# Editing an antibody Fv against a helicase-associated domain

The target was a helicase associated domain-containing protein from Streptomycetaceae, possibly just one domain of it: MERARRRERARSSQWTTTWASNLAAARQYAERGGHLDVPRSHVETIDGTAHTLGIFIANQRARRAGLAPERVAELTALGMRWG

The starting Fv was: VH: QVQLQQSDAELVKPGASVKISCKASGYTFTSYFMHWVKQKPEQGLEWIGYITPYDGSTKYNEKFKGKATLTADKSSSTAYMQLNSLTSEDSAVYFCKMNQGEYWGQGTTLTVSS VL: DIVMTQSQKFMSTSLGNRVSVTCKASQNVESFLAWFQQKPGQSPKTLIYSADRRPSGVPDRFTGSGSGTDFTLTINNVQSEDLAEYFCQQGNSGLYTFGGGTKLEIK

Structure prediction before any mutation:
Amino acid sequence: MERARRRERARSSQWTTTWASNLAAARQYAERGGHLDVPRSHVETIDGTAHTLGIFIANQRARRAGLAPERVAELTALGMRWG
Amino acid sequence: QVQLQQSDAELVKPGASVKISCKASGYTFTSYFMHWVKQKPEQGLEWIGYITPYDGSTKYNEKFKGKATLTADKSSSTAYMQLNSLTSEDSAVYFCKMNQGEYWGQGTTLTVSS
Amino acid sequence: DIVMTQSQKFMSTSLGNRVSVTCKASQNVESFLAWFQQKPGQSPKTLIYSADRRPSGVPDRFTGSGSGTDFTLTINNVQSEDLAEYFCQQGNSGLYTFGGGTKLEIK
């Protein structure tokens, strides 16, 4: 029981941190450029940490159908175009 | 068609407050930041700040903190800017602008006069 | 603050000519630079964003170039409706600043 709960917390925390980190990079780019039409090769740096934001955005656009509705909403709120 | 329709010109006395509106149509209001810009004759453009209508979060030019307050009403697709403690230095044309920069409101002229 | 300098306050040209409006940033702004056109008595209109991208509806005779600190808006085949003031703007830090503007007059 306790091991299963630790593994679940660890996976949840890592996943949430990874999405939150990528969303923060997307937000910073949108604040700077006014859009999320990010070149695929673009790297966005937050507090010295590099994010391959162009790849991240391209992957989310390609995999839209598999995204949770709240993730679609979060990116859309930053100016993401899905077409 | 995208349109940002701003409220009418205001003539106010020093020390008062004013609330300028910007009604958006022709796009999804919650999908773009809304920026506010001040333009004085012969002094150019100054960025005031933006609001993210989706969650109401804001970012301000430090010069305008305490002067300007940005809000948004998702149900009416309207952004607002309140300016407090008005002085003659606040007399200007104020624009709203969506974050991709393609569309600007028509401007609202504020005159602060005794 | 990042200071945006447009060294030419006024420019004069003739129909059909090519003109270049310059903008210099006090710090590296990468490609996070926009150009706006403001005709007399009107609100500004975006001509260029992200240094060289043109929004839908902007004629292709308007082109943007540059990165880092030195940027240029080029207007080819100048038309009478290009009588306007032109401003650059940077957003690199998420804190926006504008250039002082360049007024273009058509002889």

The site comprised a target helix carrying R27, A30, E31 and R32, the following loop through G34 and H35, and another helix carrying T76, A77 and L78. Binder residues are marked VH or VL, and unmarked residues are the target's. Numbering is sequential along each chain.

None of these binders was made or tested; all structures and binding effects were computed. Each design was built on and compared with the best so far, called the working design, which was initially the starting Fv.

## The CDR loops around the site

Introducing VH T52D/Y54M was predicted to lower binding sharply. VH T52 had hydrogen-bonded to R27, and the VH Y54 ring had rested on A73 and A77, whose small side chains suit a flat partner. The edited Fv could not be placed reliably on the target, so the cause remained unclear.

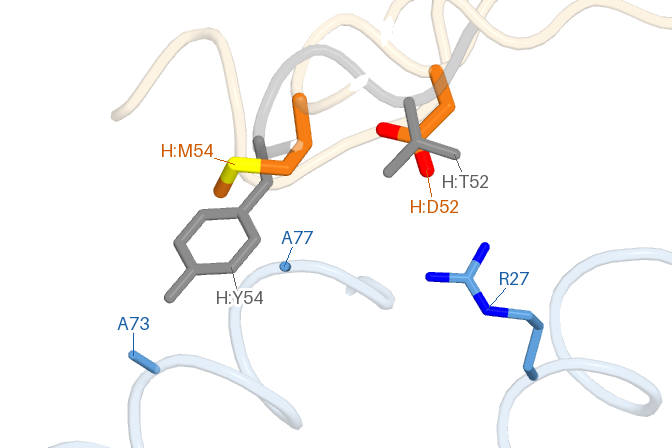
VH T52D/Y54M beside R27, A73 and A77, with old side chains gray, new ones orange and target residues blue. Here and below, any dashes link polar atoms that lie close in one sampled model; only those that persist from model to model count as bonds in the text.

For predicted binding, VL F32W/N92G was harmful. Tryptophan covered Y29, R32 and G33 as phenylalanine had, but glycine gave up the hydrogen bonds from VL N92 to R32. The VL E30 salt bridge to R32 and the VL R53 hydrogen bond to the D37 backbone also disappeared. A looser hold on R32 may have contributed.

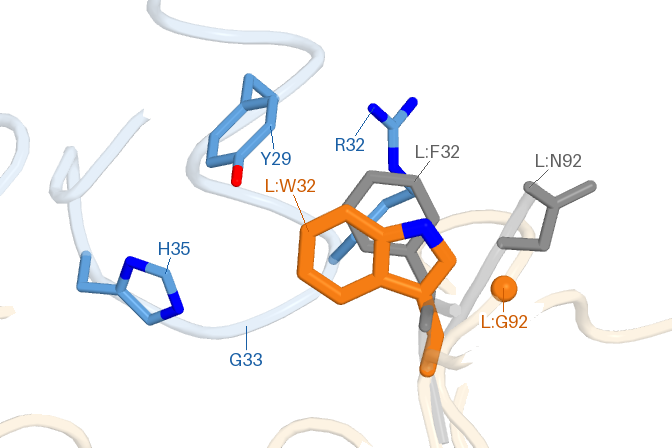
VL F32W/N92G beside Y29, R32, G33 and H35.

Our calculations indicated that VH Q100K/VL R53Y strongly disfavored complex formation. VH Q100 had leaned on H35, and VL R53 had bonded to the D37 backbone. The edits added a positive charge on one chain and removed one from the other, but no dependable model of the complex emerged to explain the loss.

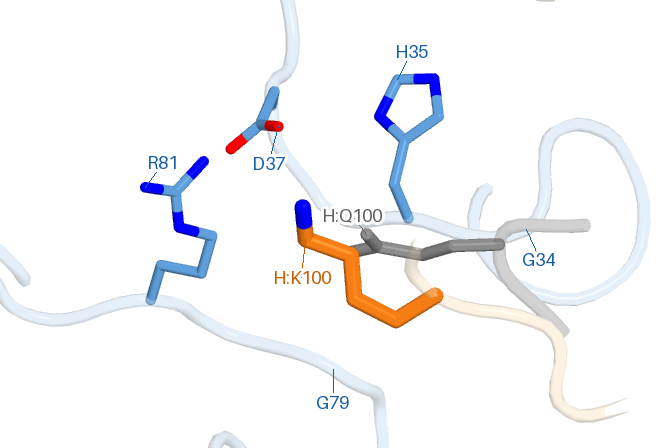
VH Q100K, laid onto the earlier design's pose, near G34, H35, D37, G79 and R81.

Introducing VH Y32G/VL G91S was predicted to raise binding greatly. VH Y32 had lain against G79, whereas glycine formed a backbone-to-backbone hydrogen bond with A77. Neighboring VH S31 exchanged its packing on T76 and its bond to G79 for a hydrogen bond to the T76 backbone. VL G91 had only grazed E31 and R32, while serine, with its small hydroxyl side chain, bonded to the R32 backbone. Either new attachment could have helped, and both edits entered the working design.

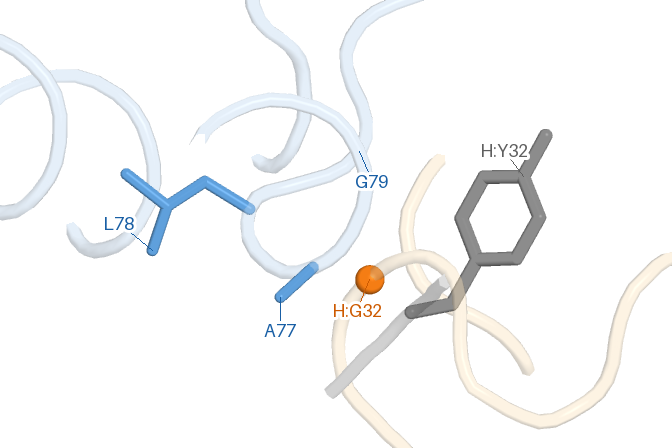
VH Y32G beside A77, L78 and G79.

For modelled binding, VH S31L/VL F32H was very harmful. Leucine touched T76 but lacked the hydroxyl to keep serine's hydrogen bond. Histidine packed against and bonded to R32, yet lost phenylalanine's reach to Y29 and G33. The Fv shifted, gaining a VH K59 salt bridge to E31 while losing the VL E30 bridge and the VL Y49 and VL S50 contacts with H35. Reduced coverage by VL was a plausible cost.

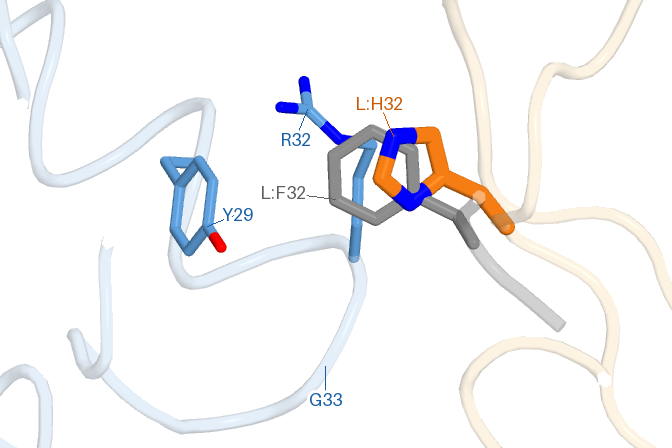
VL F32H beside Y29, R32 and G33.

## The VH face against the two helices

Our calculations indicated that VH Y50V/Y54I strongly disfavored complex formation. Valine still touched E31 but could not replace tyrosine's hydrogen bond to it, and isoleucine lost the contact with A77. New links, including VH K59 to E31, came with broken ones to T76, R32 and D37. The shorter, branched side chains probably fitted this face less well than the rings.

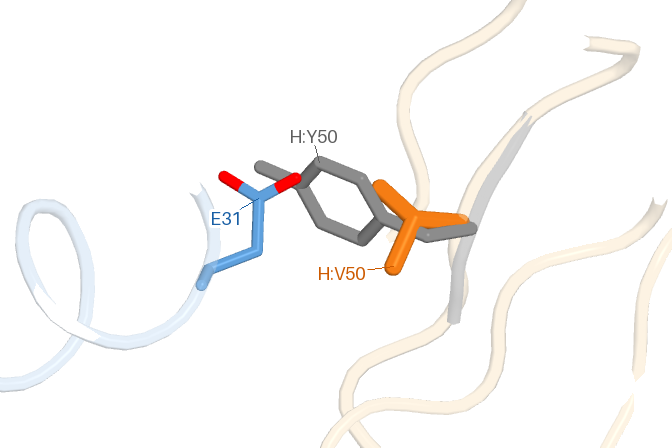
VH Y50V beside E31, with the old binder laid onto the new pose.

Introducing VH F33I/N99G was predicted to weaken binding severely. VH F33 had spanned both helices, contacting A30, E31 and L78, and VH N99 had sat against G34. Isoleucine merely brushed A30 and A77, and glycine scarcely reached G34. Removing bulk at both positions likely left the middle of the interface underfilled.

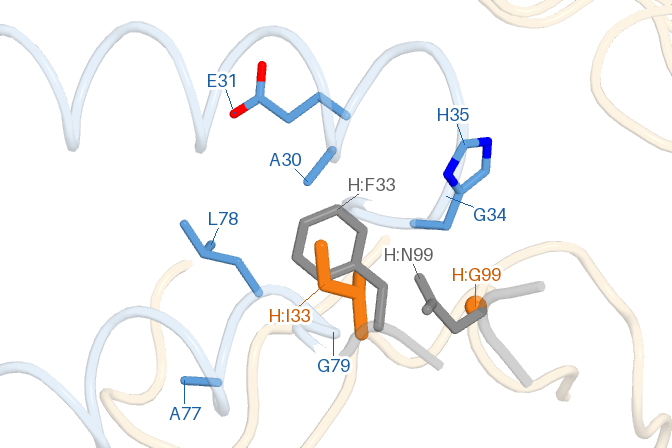
VH F33I/N99G among A30, E31, G34, H35, A77, L78 and G79.

For computed binding, VH Y50L/D55T was harmful. Leucine lost the hydrogen bond and most of the packing with E31, while uncharged threonine gave up the VH D55 salt bridge to R27. VH K59 again paired with E31, apparently too little compensation for taking polar partners away from these charged residues.

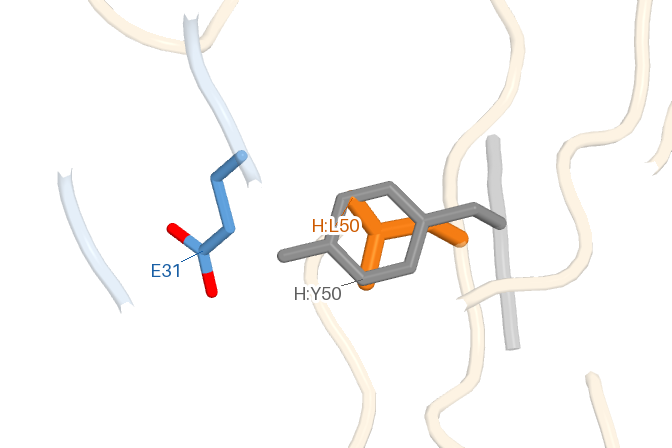
VH Y50L beside E31.

Our calculations indicated that VH F33H/Y54M heavily disfavored the complex. The smaller, more polar histidine kept L78 but lost A30 and E31, and VH Y50 no longer bonded to E31. Methionine retained A77 and added T76, while the VH G32 backbone bond slid from A77 to T76. Poorer contact around E31 was one possible explanation.

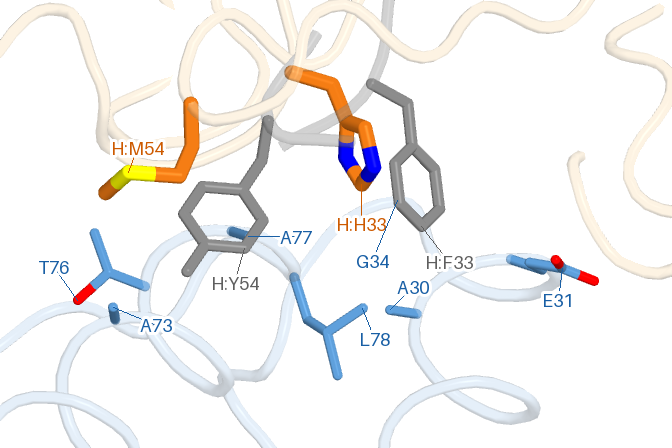
VH F33H/Y54M among A30, E31, G34, A73, T76, A77 and L78.

## The helix ends and their surroundings

Introducing VL F32Y/R53K was predicted to lower binding steeply. Tyrosine kept R32 but left Y29 and G33, and lysine did not maintain arginine's bond to the D37 backbone. R32 also lost its links to VL E30 and VL N92, although VH gained contacts with E31 and E74. Even conservative edits could thus rearrange contacts on both chains, and neither could be blamed alone.

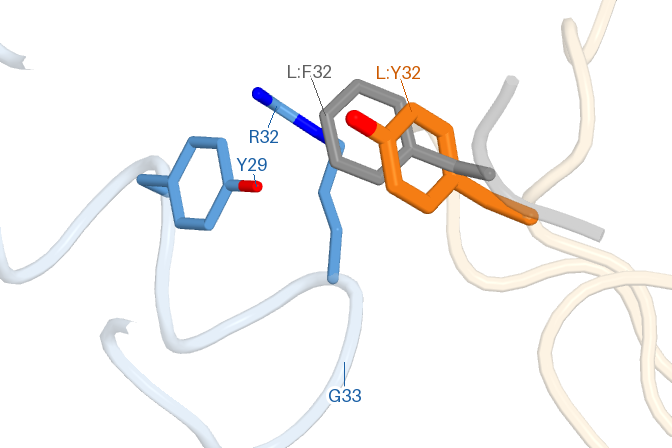
VL F32Y beside Y29, R32 and G33.

For predicted binding, VH F33M/Q100Y was essentially inconsequential. Methionine held L78 but released A30 and E31. Tyrosine settled against T76, G79 and R81, where glutamine had made only glancing contacts. The added packing may have offset the loss, and the edits were not kept.

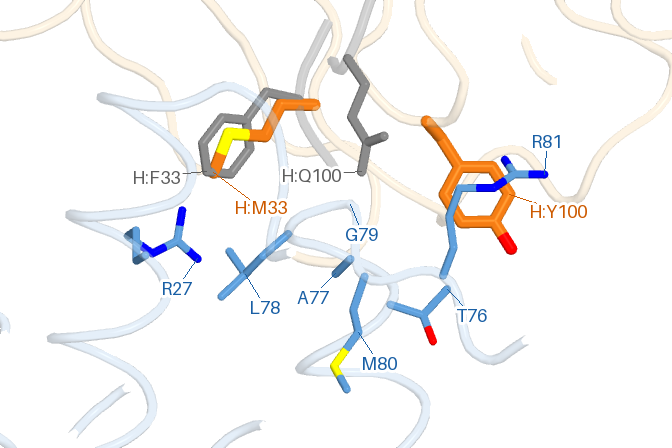
VH F33M/Q100Y near R27 and T76 through R81, with the old binder laid onto the new pose.

Our calculations indicated that VH S31D/VL F32W favored complex formation. Aspartate gave up serine's bond to T76 and hardly met the target, while the larger tryptophan ring kept Y29, R32 and G33 and reached H35. The Fv shifted, bringing VH Y54 onto E74 and VH K59 to E31, as the VL E30 and VL R53 links broke.

VL F32W had fared worse alongside VL N92G in the starting Fv, where it did not pack against H35. Any benefit from the broader ring therefore seemed to depend on its surroundings. VH S31D/VL F32W joined the working design.

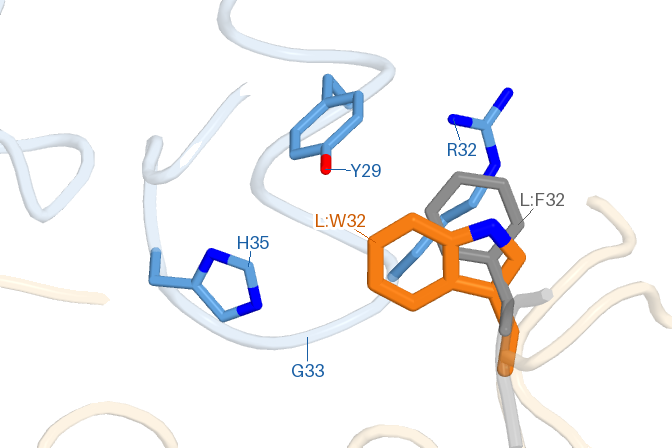
VL F32W beside Y29, R32, G33 and H35.

Introducing VH T52L/VL Y96Q was predicted to raise binding. Both edits removed hydrogen bonds, from VH T52 to R27 and from VL Y96 to the E31 backbone, and both replacements only skimmed the target. VH S57 took up a bond to R27, however, and VH Q100 settled on G33. The direct contacts did not explain the gain, which may have come through these other residues. Both edits were carried forward.

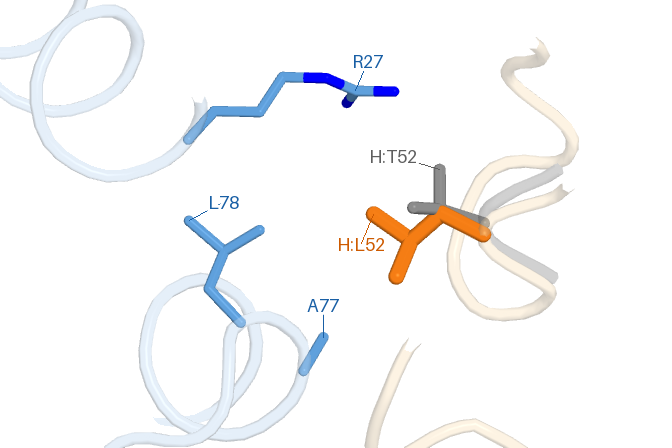
VH T52L beside R27, A77 and L78.

For modelled binding, VH L52N/VL S91W was very harmful. Asparagine, like leucine, made little contact. Tryptophan abandoned serine's packing and hydrogen bond at R32 to lie against H35 and D37. The Fv moved, parting VH G32 from A77, VH Y54 from E74 and VH D55 from R27. The bulky ring probably could not fit where serine had sat.

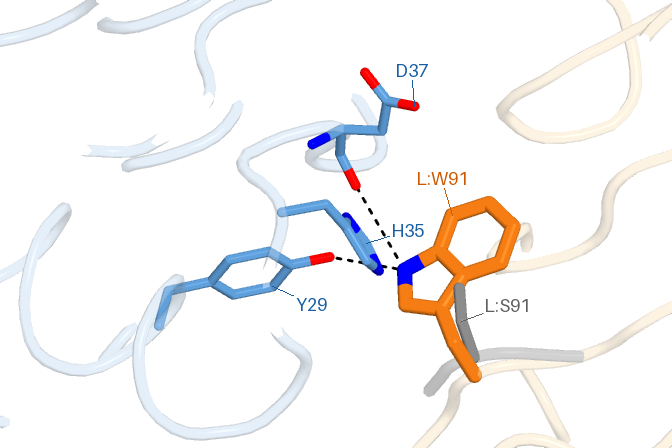
VL S91W near Y29, H35 and D37, with the old binder laid onto the new pose.

Our calculations indicated that VH G32L/VL W32Y was roughly neutral toward complex formation. Leucine preserved the backbone bond to A77, so that bond did not require glycine. Tyrosine kept R32 and G33 but lost Y29 and H35, perhaps balanced by new contacts from VH N99 and VH Q100 to G34. The working design stayed unchanged.

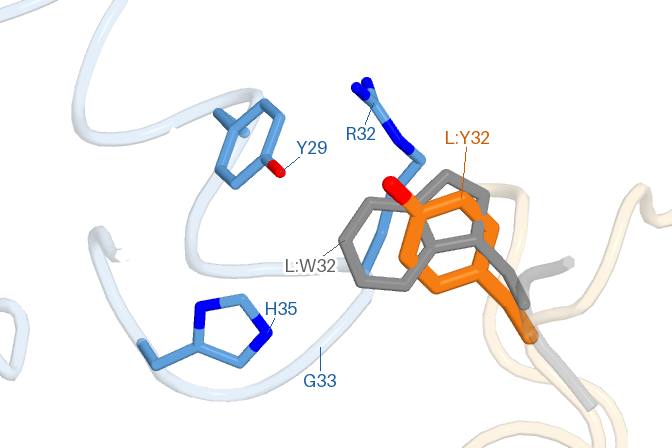
VL W32Y beside Y29, R32, G33 and H35.

## The whole interface

The best design carried VH S31D/Y32G/T52L and VL F32W/G91S/Y96Q. Its interface was modelled with confidence, and its predicted binding was far better than the starting Fv's.

Its sequence was: VH: QVQLQQSDAELVKPGASVKISCKASGYTFTDGFMHWVKQKPEQGLEWIGYILPYDGSTKYNEKFKGKATLTADKSSSTAYMQLNSLTSEDSAVYFCKMNQGEYWGQGTTLTVSS VL: DIVMTQSQKFMSTSLGNRVSVTCKASQNVESWLAWFQQKPGQSPKTLIYSADRRPSGVPDRFTGSGSGTDFTLTINNVQSEDLAEYFCQQSNSGLQTFGGGTKLEIK

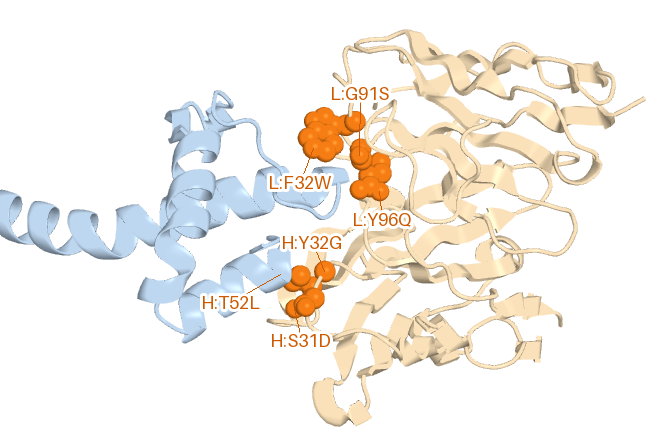
The final complex, with the target pale blue, the binder pale orange and side chains that differ from the start as orange spheres.

Because edits came in pairs, preferences at single positions remained inferences. The predictions favored an aromatic VH face, with VH F33 across A30, E31 and L78, VH Y50 bonding to E31 and R27, and VH Y54 over A73, E74 and A77. Polar partners surrounded it: VH D55 and VH S57 for R27, and VH K59 for E31. They also favored a backbone bond from VH position 32 to A77, a small hydrogen-bonding side chain at VL 91 for R32, and a broad ring at VL 32, with VH N99 and VH Q100 covering G34 and G33.

The predictions argued against replacing the VH rings without adding packing elsewhere, removing VH D55's charge, and placing histidine at VL 32 or great bulk at VL 91.